The target is a PilZ domain-containing protein from a Nitrospirota bacterium.

Target sequence: MREELRSTSAEEEALMDLRKIPRIRVHFRSFFSTSHQDGEGAVTDLSTKGCKIVSDRLVQPNTELEVWFFLPDHDRPLKVQLAEVRWTWGRDFGLEFLTMRSEDRDRIGQVLQDQEIGPRV

Starting binder sequence: QEEEEEEEERERRHRRRLALADAAVDRLVRLTRAARREAAGSGLSRREINEAAAEIVDRVLRELRRRLAQ

Predicted structure:
Amino acid sequence: MREELRSTSAEEEALMDLRKIPRIRVHFRSFFSTSHQDGEGAVTDLSTKGCKIVSDRLVQPNTELEVWFFLPDHDRPLKVQLAEVRWTWGRDFGLEFLTMRSEDRDRIGQVLQDQEIGPRV
Amino acid sequence: QEEEEEEEERERRHRRRLALADAAVDRLVRLTRAARREAAGSGLSRREINEAAAEIVDRVLRELRRRLAQ
């Protein structure tokens, strides 16, 4: 699945330009919980629809989980009520967000904007 | 019946783990809010304050991990 994403065609490129939500590089701590195990990891890529996590815990594709993101400039973690593992590669796995409160969805949007512009110090 | 009992036990364990996680998040929120209020009078930069908050996250997650291993 991840290997297929590096493959490019004219149709995929056009769709990505029109429909893909921007993905940015981040570095947030995370905690996640499945029916079988819990784990922590680092969020390394983020969009409004999903993210990549690096973790010592191995997960399998199609695993459902709850996940919290701990943002450095916010008191309250972001929570995704339901996400699904779409792919795995070594210690990396990708999530698609399935259920999230609108408040948390808006906060992800703000994180993406802040990272693109950069916070003022 | 055995499958049903195993699934129920897994669900009970999962609910307990989620309850521990919720409690840890509540504690984290209280601790980070207190730290930010204290730092607001200290002259620390926004970056320094965020680094201190990240250390609180680390401590809370380590404690949660210990509780979950029990």

All structures and outcomes here come from computational prediction, and real binding may differ.

The starting binder is the first reference. Its Leu18 rests against target Glu66, and its Leu28 against target Phe70 and Pro77. Would the Leu18Tyr/Leu28Met variant be preferred over the reference for engaging the target?

Prediction: No, the reference binds far better. The variant has no reliable placement on the target. A bulky ring or a more flexible chain may fit poorly, but the two effects cannot be separated.

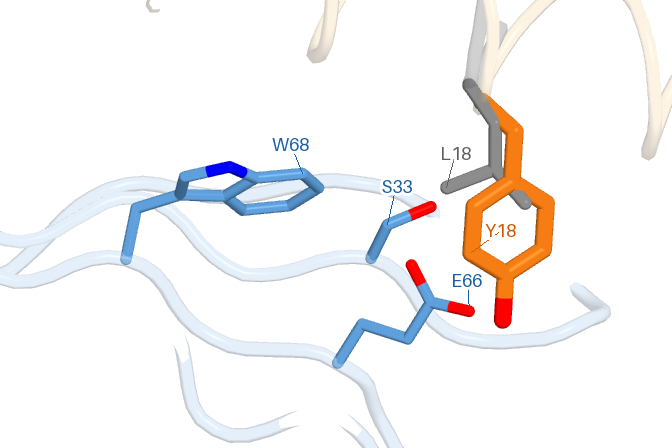
Leu18Tyr overlaid on the reference pose near target Ser33, Glu66 and Trp68, with the old side chain gray, the new one orange and target residues blue. The close-ups each come from a single predicted structure, whose polar contacts are dashed; only those that persist from model to model count as bonds in the text.

Binder Arg36 hydrogen-bonds to the backbone of target Pro72 and lies against target Asp73. Is Arg36Leu worse at binding than the reference?

Prediction: Yes, much worse. No dependable complex emerges. Leucine has neither a side-chain hydrogen-bond donor nor a positive charge, so it probably suits this acidic loop poorly.

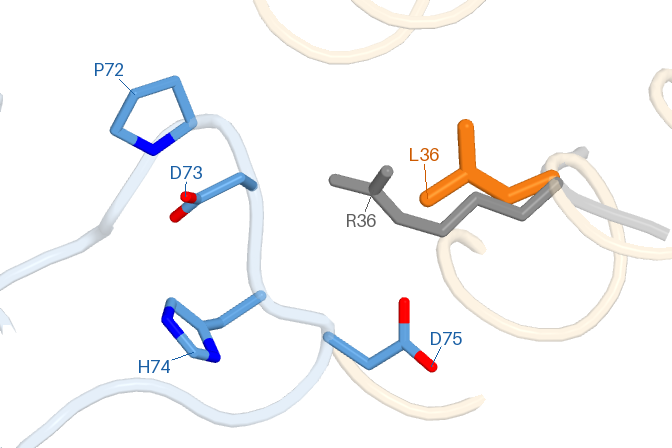
Arg36Leu overlaid on the reference pose beside target Pro72, Asp73, His74 and Asp75.

Binder Thr32 only grazes target Asp75. What happens to binding with Thr32Val?

Prediction: It gets much weaker, and the binder's position becomes uncertain. Valine keeps threonine's shape without its hydroxyl, but so faint a contact does not explain so large a loss.

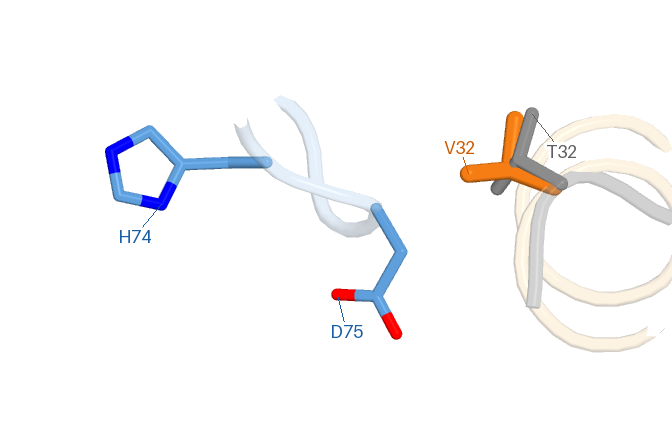
Thr32Val beside target His74 and Asp75.

Binder Asp58, on the second helix, forms a salt bridge with target Arg29. Is the Asp58Tyr variant a weaker or stronger partner?

Prediction: Far weaker, it appears, with no trustworthy pose. A large neutral ring replaces a small acid, and the lost charge pairing is a plausible cause.

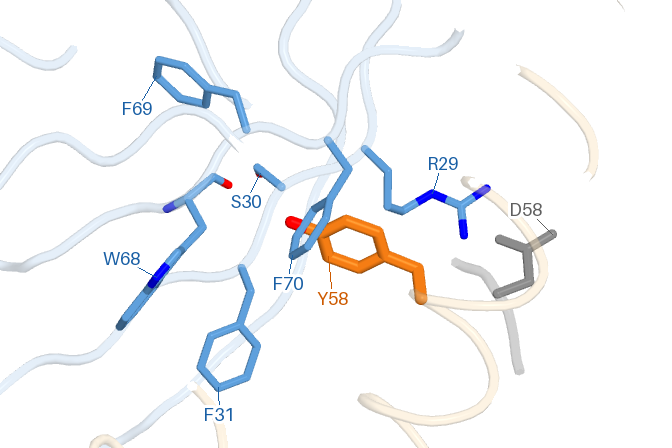
Asp58Tyr overlaid on the reference pose near target Arg29, Phe31, Trp68 and Phe70.

Binder Val25, on the first helix, sits against target Trp68 and Pro77. May I ask whether Val25Ile reduces the binder's hold on the target?

Prediction: No, the hold becomes firmer. Isoleucine keeps those contacts and also reaches target Phe70, while binder Asp58 now packs against target Arg29. The extra carbon probably fills the hydrophobic patch more completely. This variant becomes the reference.

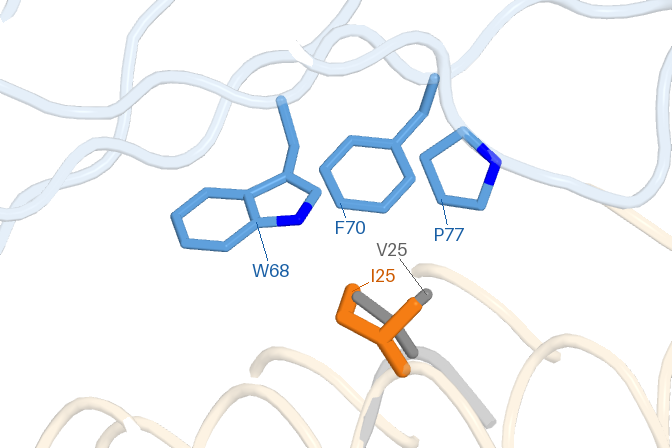
Val25Ile with target Trp68, Phe70 and Pro77.

Binder Arg10 lies along target Ser35 and His36, and binder Leu61 touches target Arg29 and Phe70. Would Arg10Phe/Leu61Ile be preferred over the reference?

Prediction: No, the reference binds much better. The variant cannot be placed with confidence. An aromatic ring beside a polar loop, or altered branching against target Phe70, could be responsible.

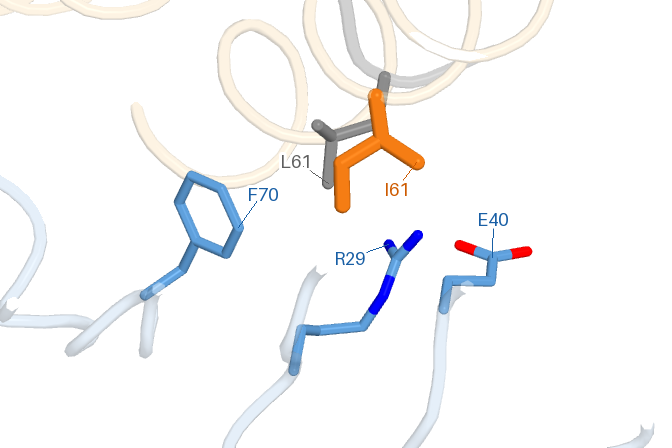
Leu61Ile near target Arg29, Glu40 and Phe70.

Binder Val29 leans on target Arg76, while binder Arg65 just brushes target Glu40. Is Val29Lys/Arg65Lys worse at binding than the reference?

Prediction: Yes, far worse, and no clear binding mode remains. Lys29 would put a positive charge near target Arg76, which may be unfavorable, though neither edit is tested alone.

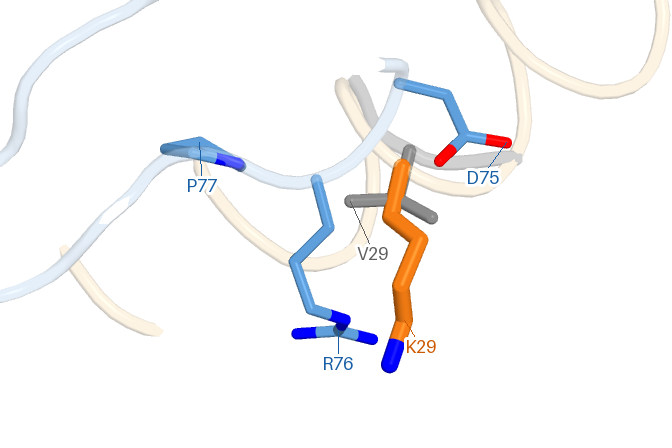
Val29Lys overlaid on the reference pose beside target Asp75, Arg76 and Pro77.

Binder Arg46 makes marginal contact with target Asp73, and binder Leu64 packs against target Phe31. What does Arg46Leu/Leu64Ala do to binding?

Prediction: Binding weakens sharply, leaving the pose unresolved. The pair removes both a positive charge near the acidic loop and hydrophobic cover for an aromatic ring. Either loss might matter.

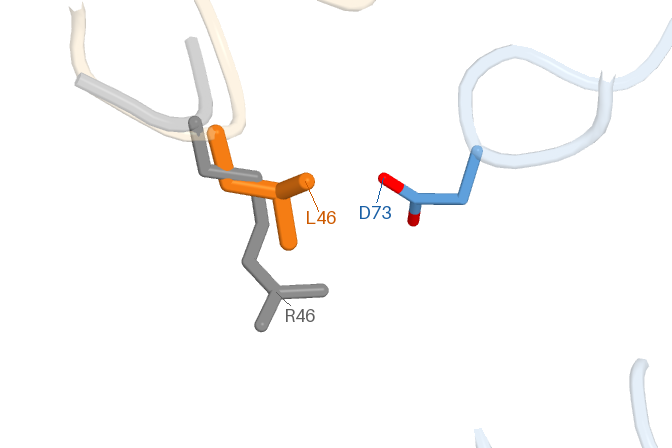
Arg46Leu overlaid on the reference pose near target Asp73.

Binder Leu28 rests on target Phe70. Does Leu28Ile make a weaker or stronger partner?

Prediction: A much weaker one, it appears, with no settled position on the target. Isoleucine is just as large and nonpolar but branches closer to the backbone, suggesting that shape matters here.

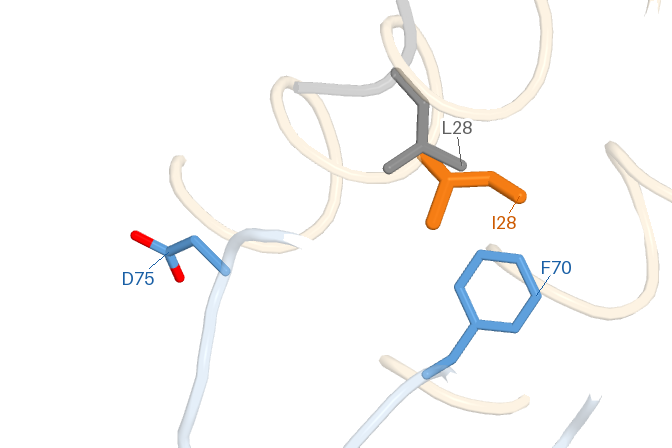
Leu28Ile near target Phe70 and Asp75.

Binder Arg65 still makes only glancing contact with target Glu40. If I may ask, does Arg65Tyr loosen the binder's hold?

Prediction: Yes, the hold is reduced. Tyrosine packs against target Phe31, Gly39 and Glu40 and hydrogen-bonds to the backbone of the latter two. These added contacts may not make up for losing a positive charge near an acidic side chain.

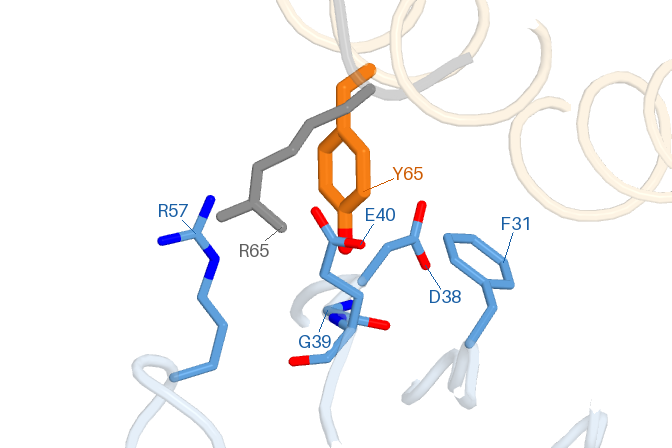
Arg65Tyr with target Phe31, Asp38, Gly39, Glu40 and Arg57.

Binder Arg33 packs against target Asp75 and forms a salt bridge with it, but also sits near the like charge of target Arg76. Would Arg33Met engage the target better than the reference?

Prediction: No, the reference binds far better. Methionine yields no convincing pose. The salt bridge seems to be worth more than relief from the nearby repulsion.

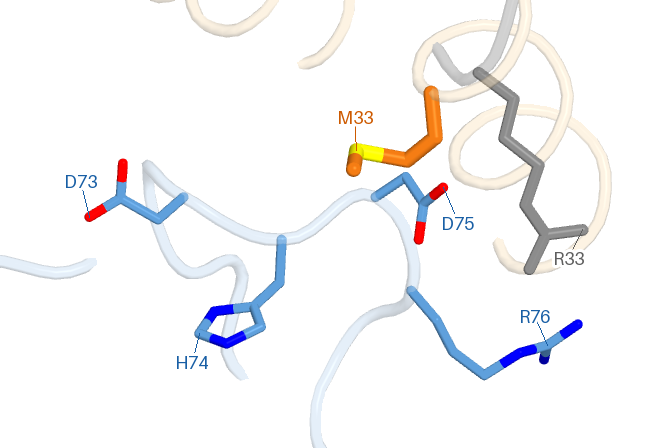
Arg33Met overlaid on the reference pose beside target Asp73, His74, Asp75 and Arg76.

Binder Leu28 remains in contact with target Phe70. Is Leu28Tyr worse at binding than the reference?

Prediction: Yes, worse. Tyrosine touches target Phe70 and Pro77. Binder Thr32 gains packing on target Asp75, and binder Val57 replaces Asp58 in packing on target Arg29. The contacts do not explain the loss, although this result and Leu28Ile both fit a preference for leucine's shape.

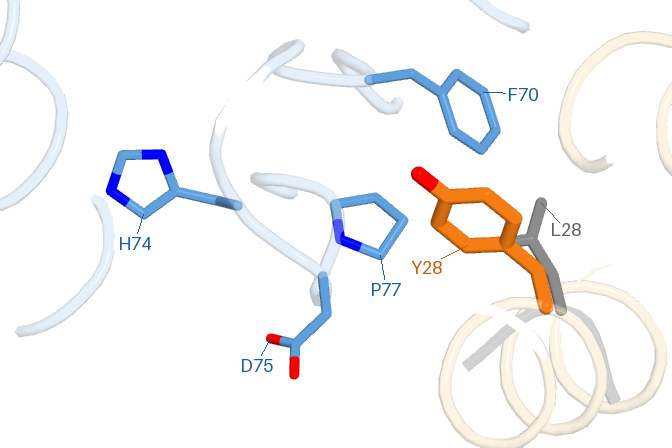
Leu28Tyr with target Phe70, His74, Asp75 and Pro77.

Binder Arg10 contacts target Ser35 and His36, and binder Leu61 packs against target Arg29 and Phe70. What happens to binding with Arg10Lys/Leu61Arg?

Prediction: It becomes far weaker, and no reliable complex forms. Arg61 would bring a positive charge against a hydrophobic ring and near target Arg29, but this trial alone cannot divide the blame.

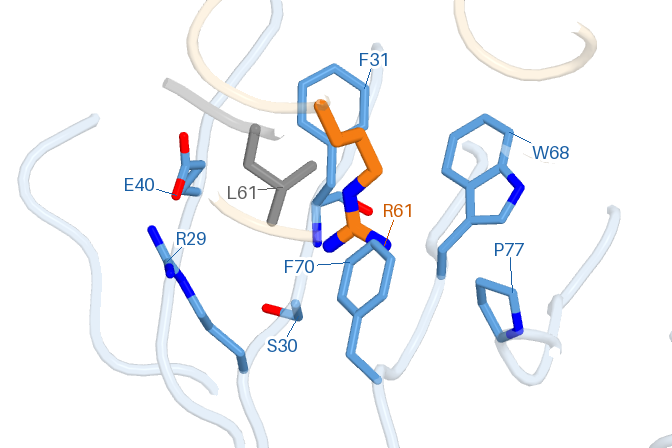
Leu61Arg overlaid on the reference pose near target Arg29, Phe31, Glu40 and Phe70.

Binder Arg10 again starts out against target Ser35 and His36. Does Arg10Lys by itself give a weaker or stronger partner?

Prediction: Weaker, it appears. Lysine touches and hydrogen-bonds to target His36 but no longer packs on Ser35. Binder Arg17 loses its packing on target Asp38, while binder Thr32 gains some on target Asp75. Arginine's broad, flat tip may cover this loop better. The loss is smaller than in the previous trial, suggesting that Leu61Arg added harm there.

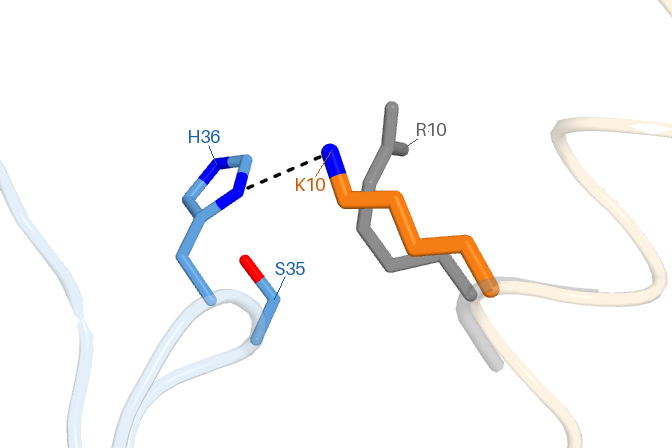
Arg10Lys beside target Ser35 and His36.

Binder Asp22 hardly reaches target Trp68 and Lys79, and binder Ala53 has no consistent target contact. Might I ask whether Asp22Glu/Ala53Val reduces the hold?

Prediction: No, the hold becomes firmer. Glu22 packs on target Trp68 and forms a salt bridge with Lys79, despite approaching the like charge of Glu66. Val53 still makes no lasting contact. Binder Leu28 picks up target Pro77, binder Arg36 loses its hydrogen bond to target Pro72, and binder Asp58 and Leu61 stop packing on target Arg29. Glutamate's longer reach is a plausible explanation, but an indirect contribution from Val53 cannot be excluded. Both edits pass into the reference.

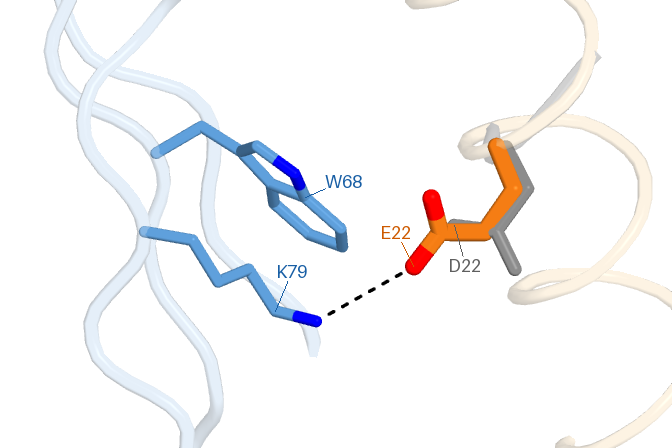
Asp22Glu with target Trp68 and Lys79.

In this reference, binder Val57 packs on target Phe70, and binder Arg65 forms a salt bridge with target Glu40. Would Val57Gln/Arg65Tyr be preferred for engaging the target?

Prediction: No, the reference binds much better. Gln57 only skims target Arg29, Phe70 and Leu71, and Tyr65 rests on target Gly39 without the salt bridge. Some contacts are gained elsewhere, but binder Arg46 and Asn50 lose their polar links to target Asp73, and binder Leu28 leaves target Pro77. Lost packing and lost charge pairing may both contribute.

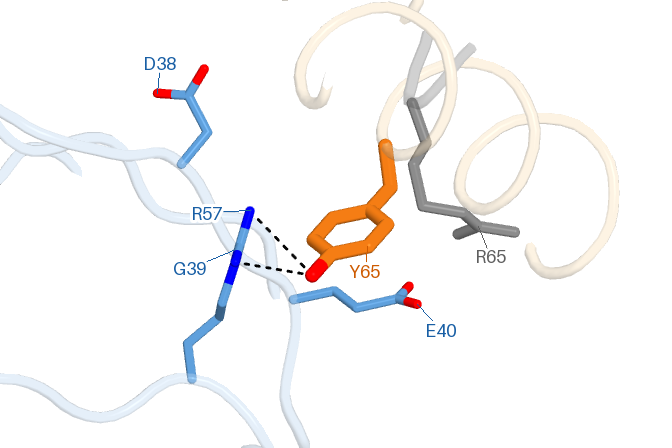
Arg65Tyr near target Asp38, Gly39, Glu40 and Arg57.

Binder Arg17 hydrogen-bonds to target Ser33 and the backbone of Thr34, Ser35 and Gln37. It also packs on target Gln37 and Asp38, forming a salt bridge with the latter. Is Arg17Leu worse at binding than the reference?

Prediction: Yes, far worse. The binder adopts a different pose, with Leu17 against target Pro72. Arginine's polar network, which leucine cannot reproduce, probably anchors the original arrangement.

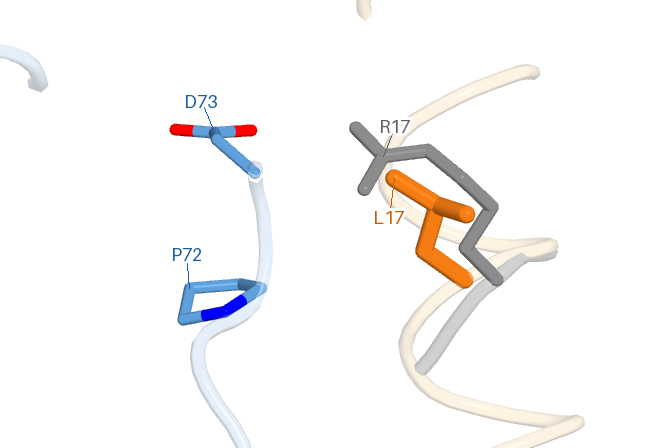
Arg17Leu near target Pro72 and Asp73, with the old binder overlaid on the new pose.

Binder Arg65 retains its salt bridge to target Glu40. What happens to binding if Arg65Tyr is made alone in this reference?

Prediction: It gets much weaker. Tyrosine packs on target Gly39, Glu40 and Arg57 and hydrogen-bonds to that arginine. Binder Leu18 gains contact with target Trp68, but binder Arg17 loses its hydrogen bond to target Ser33, and binder Leu28 loses target Pro77. The penalty exceeds that of the first Arg65Tyr trial, perhaps because there is now a salt bridge to lose. This edit suffices for a large drop, so Val57Gln's own effect remains unknown.

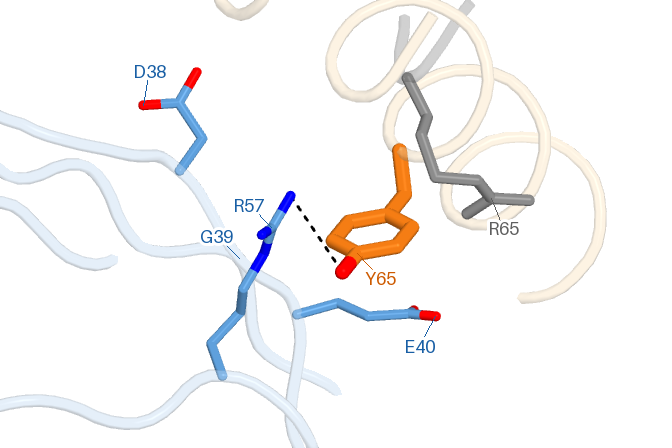
Arg65Tyr with target Asp38, Gly39, Glu40 and Arg57.

Binder Arg46 forms a salt bridge with target Asp73, and binder Leu61 lies against target Glu40 and Phe70. Is Arg46Phe/Leu61Lys a weaker or stronger partner?

Prediction: Far weaker, it appears, with no credible placement. One edit removes a charge pair and the other puts a charge beside a hydrophobic ring, so either could be at fault.

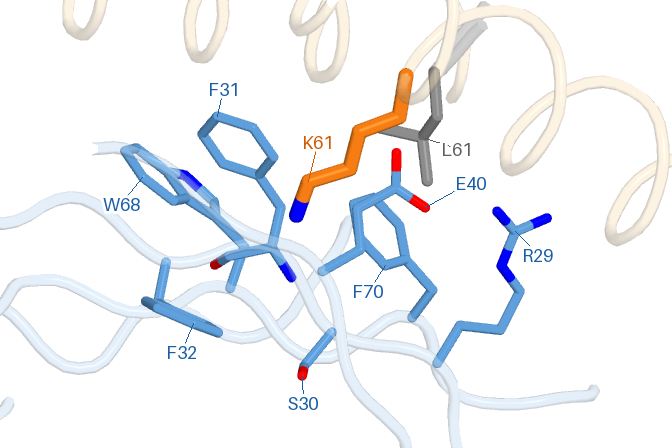
Leu61Lys overlaid on the reference pose near target Arg29, Phe31, Glu40 and Phe70.

The best design overall carries Asp22Glu/Val25Ile/Ala53Val. It is predicted to bind far better than the starting binder, with a confidently modelled interface.

Final binder sequence: QEEEEEEEERERRHRRRLALAEAAIDRLVRLTRAARREAAGSGLSRREINEAVAEIVDRVLRELRRRLAQ

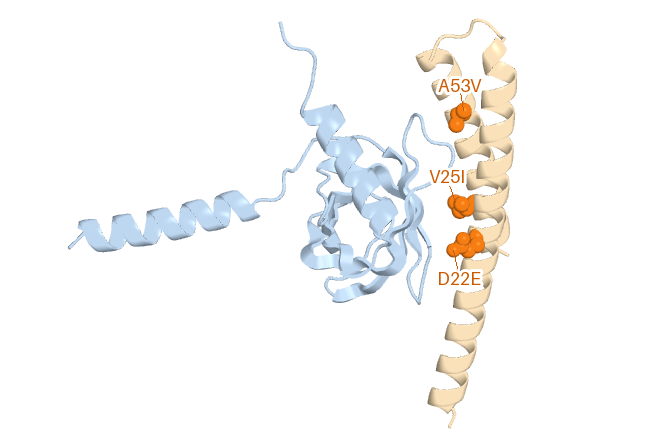
The final complex, with the target pale blue, the binder pale orange and side chains that differ from the start shown as orange spheres.

The predictions favor a well-fitted hydrophobic center. Binder Ile25, Leu28, Val57 and Leu61 cover target Phe70, with Ile25 also reaching target Trp68 and Pro77, while binder Ala21, Leu64 and Leu68 cover target Phe31. Isoleucine is preferred to valine at binder position 25, and leucine to isoleucine or tyrosine at 28.

Around that center, they favor polar side chains matched to the target. Binder Arg10, His14 and Arg17 engage the target stretch from Ser33 to Asp38. Binder Arg33, Arg36, Arg46 and Asn50 meet the acidic loop bearing target Asp73 and Asp75. Binder Asp58 pairs with target Arg29, and binder Arg65 with target Glu40. Glutamate at binder position 22 reaches target Lys79, though its benefit is seen only together with Val53.

The predictions argue against trading these charged residues for hydrophobic or aromatic ones, even when the replacement makes new contacts. They also disfavor the seemingly mild Arg10Lys and Thr32Val and, less certainly because those edits come in pairs, a positive charge at binder position 29 or 61.